The surface of polynucleotide kinase covered by this 80-residue minibinder combined short helices with loops. Aromatic and aliphatic side chains lay together in one patch, with charged residues, most of them basic, around its edge.

Target sequence: MSLPDIVLCDIDGTLAHMTTRQRFGKLAPYAWKFVGEDELDLTVYGLLCDLRTPVVLMSGRDDVCRPETEAWLTKNGVEYEFLLMRPAGDTRKDSVIKRELYEQHVKGKYNVRLVLDDRNQVVDMWRNELGLRCLQVAEGDF

Starting binder: RRRRGRGSRLSSGELKRIYEVFKWLVKDVGANDDDDDEAAQRIFFSLLNAFLTKEQLIDLEDYMEPDELFQRFRRRVERQ

Structure prediction before any mutation:
């Protein structure tokens, strides 16, 4: 039996864009109490709807803000199977975290048809370390 | 740019406590790499998230940009 298909989709910089938390400048990515005020990327959202493939969300956001992130997803009508997040307090870089989340929760359980992400270090990991097809939705040299 | 009624919610003692925890937590992170800066930035703001309410974070931003405070913390750790 073949594994069920999924799409992996990033949140920050891919599905969600900062609005009010931009007030924190370079620290905006870590202003977790404000993620509920983010704006939905309608282009990425539309693509997810059109792919007709179950979506698993994969985020470098700290798990402390899972309630705010889930509330935001519900508010915006985003359908997904489950949300994988950075373990609370883990400060390692996004590519390390997302590789571990993939290995723990996705590898051997699902066939990943496509990954959507924006950050160069993570896109490089998807493509070159794991050999997955990754659509880089915006420039993300950070 | 000046707020009214501020100062009663965030004391110099609270900032000093946040700094001491920050210093302890970043001890193992290192100081000289872009990846180390991201880890230190996460630690810094995680402490702000833990010690401060959303309203206090807005108040702090109006008083002093958080990146400026982070850089002051970072420089102080480097000198020790």
């Amino acid at each position: 039996m073949s594994l069920p298909d999924i799409v992996l989709c990033d949140i920050d910089g891919t599905l969600a864009h900062m609005t009010t938390r931009q007030r924190f400048g370079k620290l905006a990515p870590y202003a977790w109490k404000f993620v509920g005020e983010d704006e939905l990327d309608l282009t990425v959202y539309g693509l997810l709807c059109d792919l007709r493939t179950p979506v698993v969300l994969m985020s470098g956001r700290d798990d402390v803000c899972r309630p705010e992130t889930e509330a935001w997803l519900t508010k915006n009508g985003v359908e997904y199977e489950f949300l994988l997040m950075r373990p609370a307090g883990d400060t390692r870089k996004d590519s390390v975290i997302k590789r571990e989340l993939y290995e723990q929760h996705v590898k051997g359980k699902y066939n990943v048809r496509l990954v959507l992400d924006d950050r160069n270090q993570v896109v490089d990991m998807w493509r070159n370390e794991l050999g997955l097809r990754c659509l880089q939705v915006a420039e993300g040299d950070f | 740019r000046r707020r009214r009624g501020r100062g009663s919610r965030l004391s110099s003692g609270e900032l000093k406590r946040i700094y001491e925890v920050f210093k302890w937590l970043v001890k193992d992170v290192g100081a000289n790499d872009d990846d180390d800066d991201e880890a230190a930035q996460r630690i810094f703001f995680s402490l702000l998230n833990a010690f401060l309410t959303k309203e206090q974070l807005i108040d702090l931003e109006d008083y002093m940009e958080p990146d400026e405070l982070f850089q002051r913390f970072r420089r102080r750790v480097e000198r020790q």

Binder helix 3 lay across the target's F24, L27, Y30, A31 and W32 and extended toward T91 and R119. Helix 4 covered the target's R23, F24, K33 and F34, and helix 5 also reached F24. All structures and effects on binding were computed, and none was measured. Each design was compared with the parent sequence, the best one up to that point.

The first design, K54R, changed a helix 4 lysine that rested against target F34 and formed a salt bridge with E37. The calculation strongly disfavored it and gave no reliable complex. Since arginine keeps the positive charge, the site may depend on lysine's slimmer shape as well.

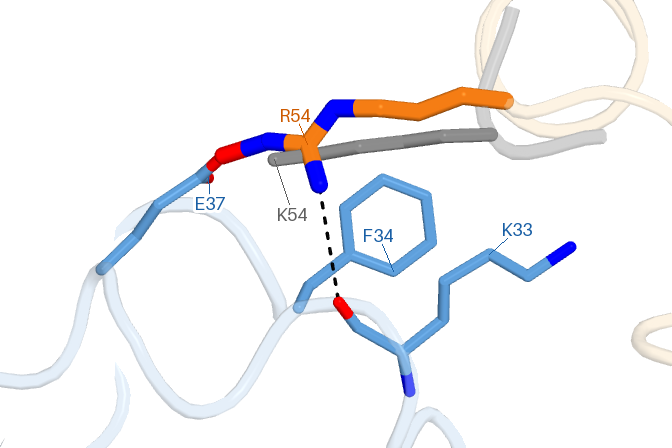
K54R near target K33, F34 and E37, with the old side chain gray, the new one orange and target residues blue. Here and below, any dashes link polar atoms that lie close in one sampled model; the text follows the consensus of the predictions, so the two can differ.

D34E+Q41I+E61Y altered helices 3 and 4. Binder D34 had no lasting target contact, Q41 lay against target L27 and Y30, and E61 paired with target R23 while touching F24. This design was heavily disfavored, and its placement was uncertain. Tyrosine cannot replace the salt bridge, but no single substitution could be blamed.

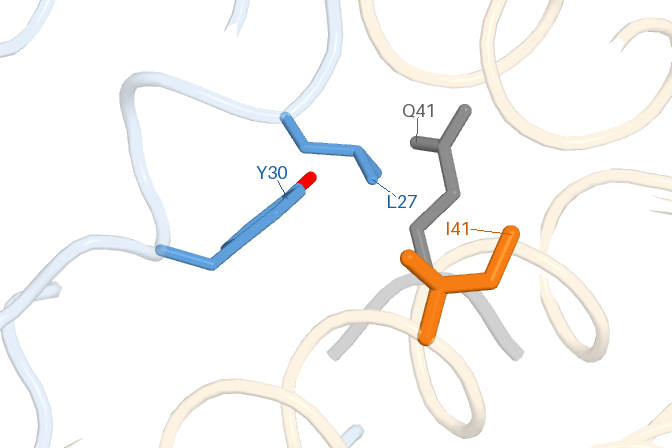
Q41I beside target L27 and Y30, with the variant overlaid on the parent's pose.

N49Q lengthened a helix 3 amide. The asparagine had hydrogen-bonded to the backbone of target Y30, and its own backbone to K33. The calculation clearly favored the substitution, and the design became the parent sequence. Glutamine bonded to the target backbone at Y30, W32 and K33 and nestled against A31, W32 and K33. The extra methylene probably brought the amide within reach of more main-chain partners, outweighing the loss of a salt bridge between binder R42 and target D94.

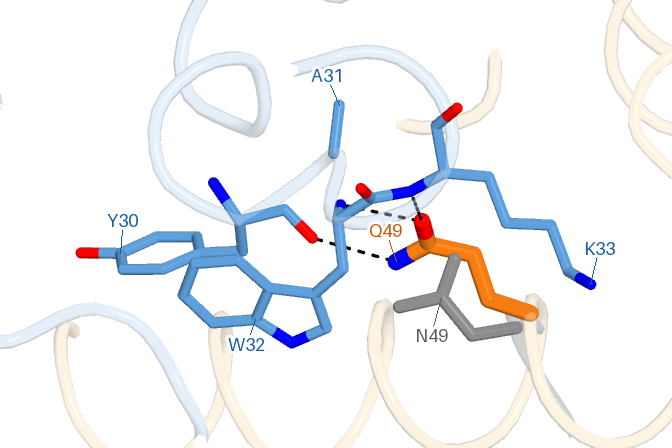
N49Q with target Y30, A31, W32 and K33.

In A39L+K54Y+I58D, the original alanine had grazed target T91, the lysine had contacted K33, F34 and E37, and the isoleucine had leaned on F34. The combination was strongly disfavored, with no dependable pose. Removing a positive charge and adding a negative one near target E37 may have contributed.

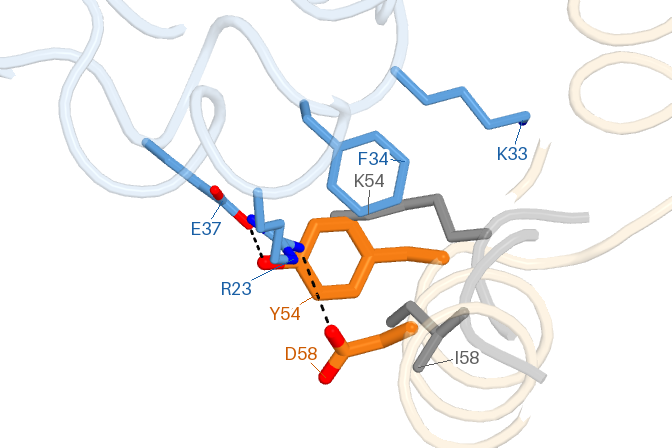
K54Y and I58D near target R23, K33, F34 and E37.

E61H replaced the helix 4 glutamate that lay against target R23 in a salt bridge. It was disfavored by a wide margin. Histidine bonded to the backbone of R23 and touched F24, while the distant pairing of binder E38 with target R119 disappeared. A largely neutral ring was apparently a poor exchange for a carboxylate beside arginine.

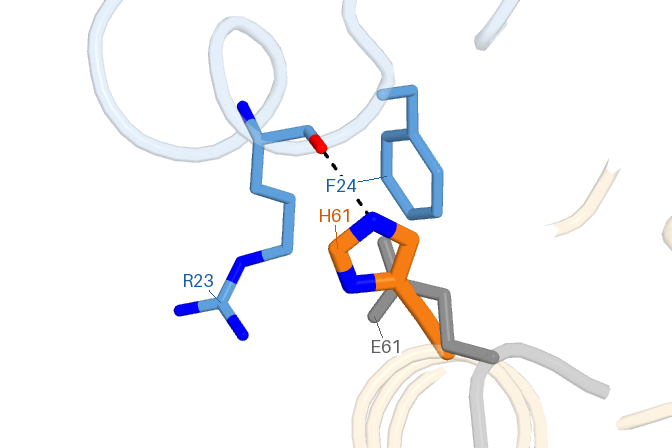
E61H with target R23 and F24.

I58E put a charge where isoleucine had rested on target F34. The calculation was essentially indifferent, and the parent sequence was kept. Glutamate still lay against F34, but its carboxylate came close to target E37. Its methylenes may have supplied enough of the nonpolar surface that this position needed.

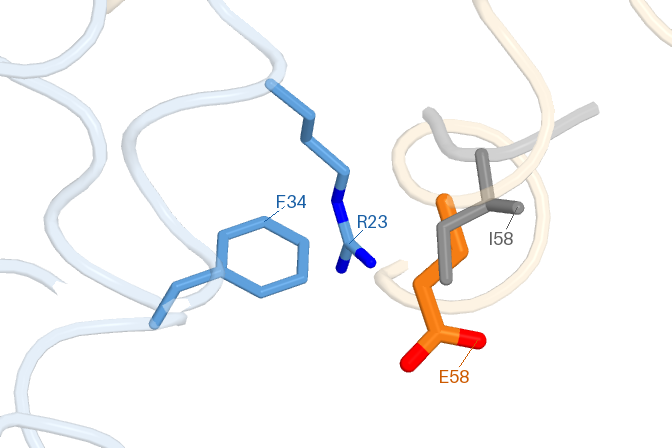
I58E near target R23 and F34.

D67M changed a helix 5 aspartate that only brushed target K26 and L27. It was neither favored nor disfavored, and was not retained. Methionine settled against both residues, while binder P66 lost contact with target F24. Packing gained in one place may have been offset next door.

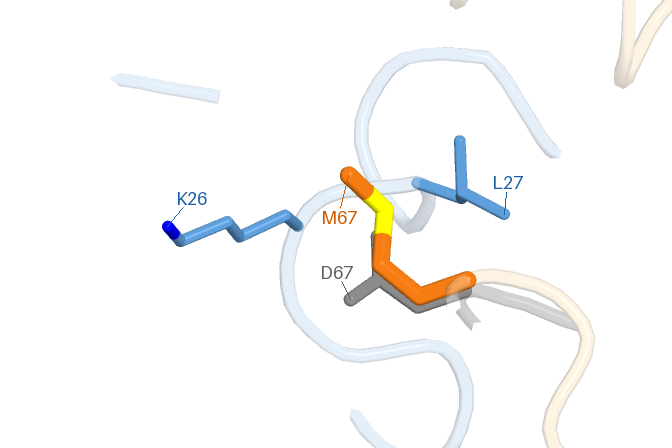
D67M beside target K26 and L27.

D37E+F45M+I58E combined rim and central substitutions. Binder D37 had no persistent partner, F45 sat among target F24, L27, Y30 and A31, and I58 touched F34. This design was plainly favored and became the parent sequence, with Q49 carried along. Methionine kept all the phenylalanine's neighbors, E58 reached target R23 as well as F34, and binder E37 remained free. Salt bridges also formed from binder D35 to target K93 and from binder R42 to target D94. A flexible methionine may have let helix 3 settle differently, but F45M was never tested alone. I58E by itself had been neutral, so the gain could not be assigned to one substitution.

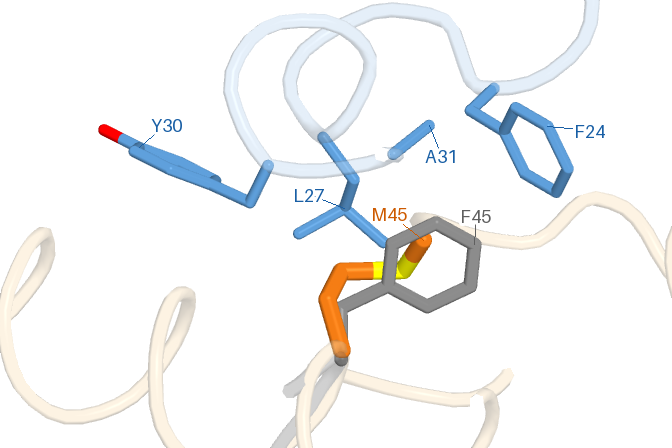
F45M among target F24, L27, Y30 and A31.

Q41I+L57I+R79A changed the glutamine against target L27 and Y30, a helix 4 leucine against F24 and F34, and a helix 5 arginine with no regular target contact. The calculation strongly disfavored the set and could not place the binder reliably. The individual effects were not separable from this design alone.

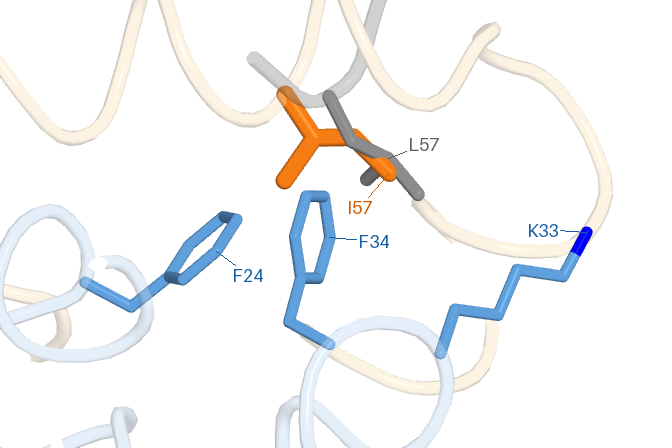
L57I near target F24, K33 and F34, with the variant overlaid on the parent's pose.

L57I was then made alone, at the leucine spanning target F24 and F34. It too was heavily disfavored and gave no credible pose, so it could have accounted for the preceding result. Isoleucine is as large as leucine but branches next to the backbone, which probably suited neither the helix nor the space by these rings.

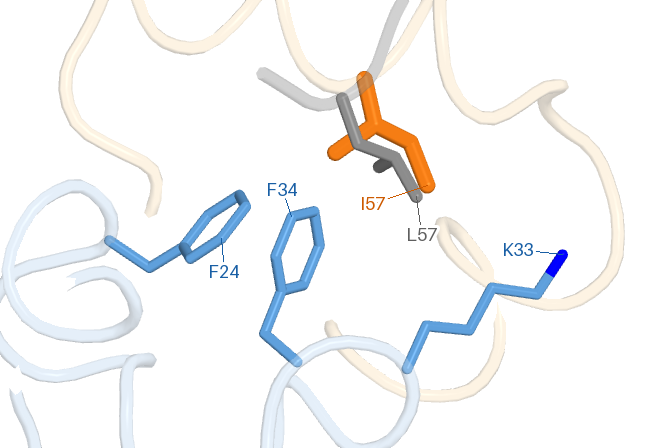
L57I with target F24, K33 and F34, the variant again overlaid on the parent's pose.

G30Y+Q41I+E61H involved a loop glycine without steady target contact, the glutamine on target L27 and Y30, and a glutamate that now only skimmed R23. The design was strongly disfavored. The binder shifted, its new tyrosine found no lasting partner, and H61 lay against target R23 and F24. I41 touched target K26 and Y30, and both it and binder F44 were out of contact with L27. That loss may have mattered, although E61H alone had already been costly in an earlier parent.

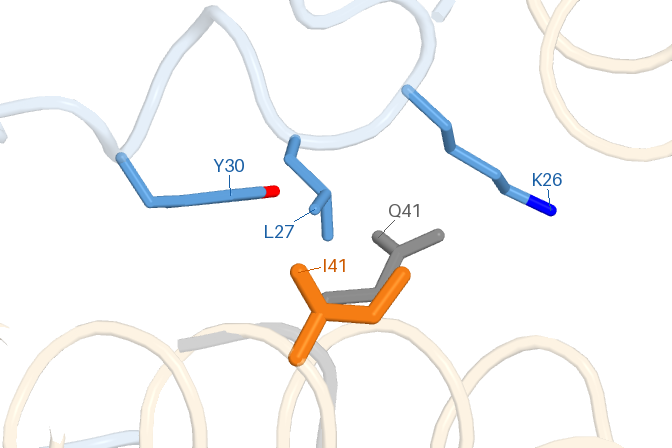
Q41I with target K26, L27 and Y30.

Q41F placed a ring where glutamine had met target L27 and Y30. The calculation came down heavily against it. Phenylalanine kept both neighbors and added target K26, but the bridge from binder D35 to target K93 and the contact of binder P66 with target F24 were lost. Its bulk may have disturbed the seating of the helices, so that more local contact did not mean a better interface.

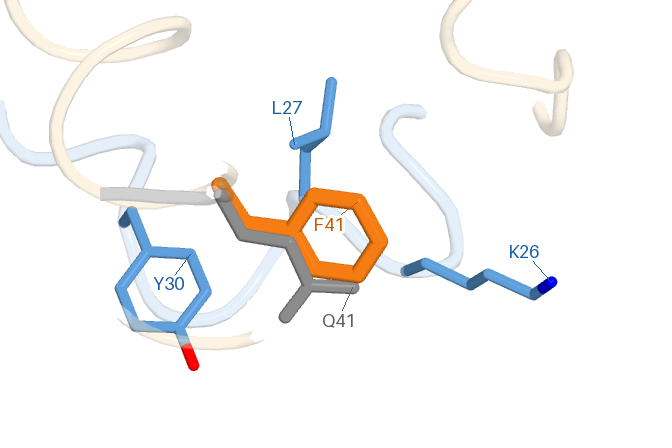
Q41F with target K26, L27 and Y30.

D35Q+F44L+P66R replaced an aspartate paired with target K93, a phenylalanine on L27 and a proline on F24. It was disfavored by a large margin. The binder adopted a different pose, in which none of the new side chains held a steady target contact. Together, the original residues had probably helped fix its orientation.

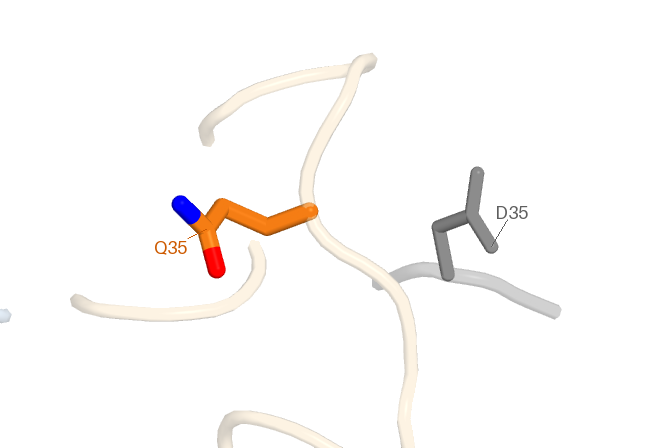
D35Q, with the earlier binder overlaid on the new pose and no target residue close enough to draw.

D67I changed the helix 5 aspartate, which in this parent lay against target K26. It was strongly disfavored, and no trustworthy complex emerged. Methionine had been tolerated here in an earlier parent, so isoleucine's branching was a likelier cause than the loss of charge.

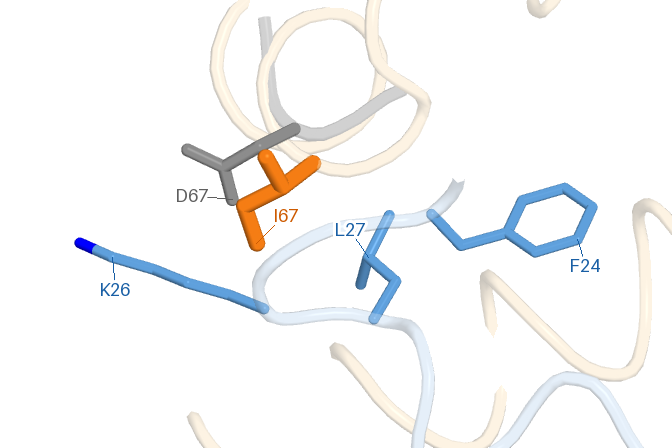
D67I near target F24, K26 and L27, with the variant overlaid on the parent's pose.

R76A shortened a helix 5 arginine that had no consistent contact with the target. The calculation strongly disfavored this design and left the pose unresolved. Interface contacts offered no explanation, though an effect on the binder's own fold was possible.

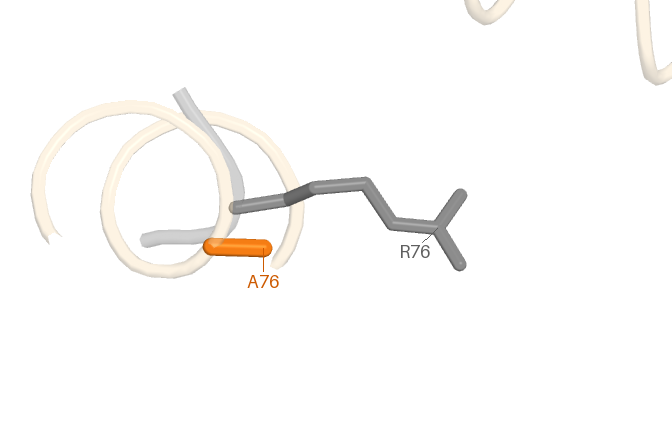
R76A, with the variant overlaid on the parent's pose and no target residue close enough to draw.

M45W+Q49W+K54Q altered the methionine among target F24, L27, Y30 and A31, the glutamine bonded to the target backbone, and the lysine paired with target E37. The combination was heavily disfavored and could not be positioned with confidence. The tryptophans may have crowded the interface while the amide's hydrogen bonds and the salt bridge were sacrificed.

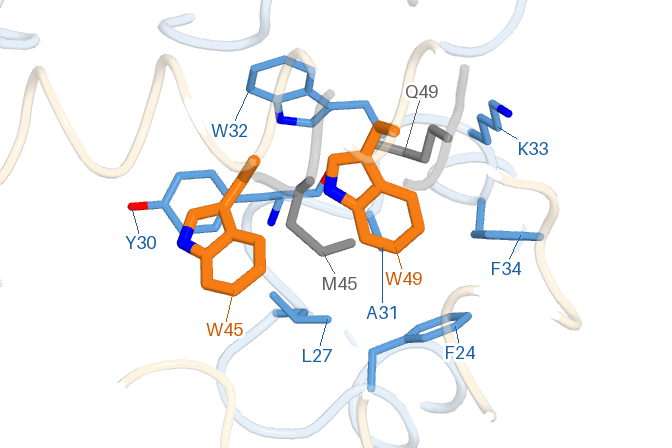
Q49W and M45W near target F24, L27, Y30, A31, W32, K33 and F34.

The best design overall carried D37E+F45M+N49Q+I58E. It was strongly favored over the starting binder, and its interface was predicted with confidence.

Final binder: RRRRGRGSRLSSGELKRIYEVFKWLVKDVGANDDDDEEAAQRIFMSLLQAFLTKEQLEDLEDYMEPDELFQRFRRRVERQ

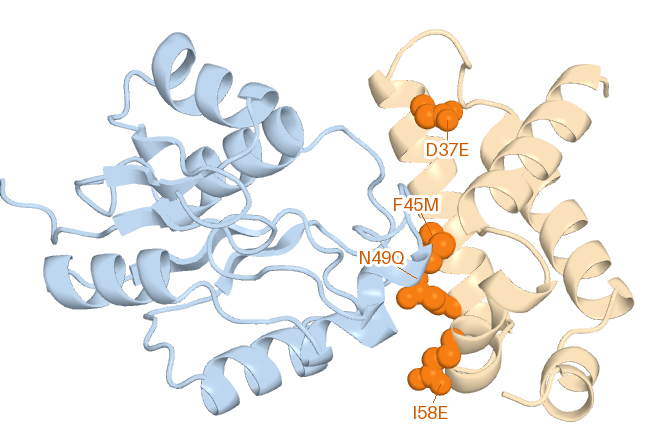
The final complex, with the target pale blue, the binder pale orange and the substituted side chains as orange spheres.

For this target, the predictions favor a closely fitted nonpolar center next to an amide that reaches the target's backbone. Glutamine at binder position 49, bonding to the main chain of target Y30, W32 and K33, was the only substitution favored on its own. Position 45 accommodated methionine or phenylalanine among target F24, L27, Y30 and A31, and position 57 preferred leucine to isoleucine against F24 and F34. Binder Q41 and F44 covered target L27, while P66 rested on F24.

At the rim, the favored design paired binder K54 with target E37, and binder D35, E38 and R42 with target K93, R119 and D94, respectively. Position 58 accepted isoleucine or glutamate. The calculations argue against arginine at binder position 54, phenylalanine at 41, histidine at 61 and isoleucine at 57 or 67. They also favor keeping R76, even though it made no steady contact with the target.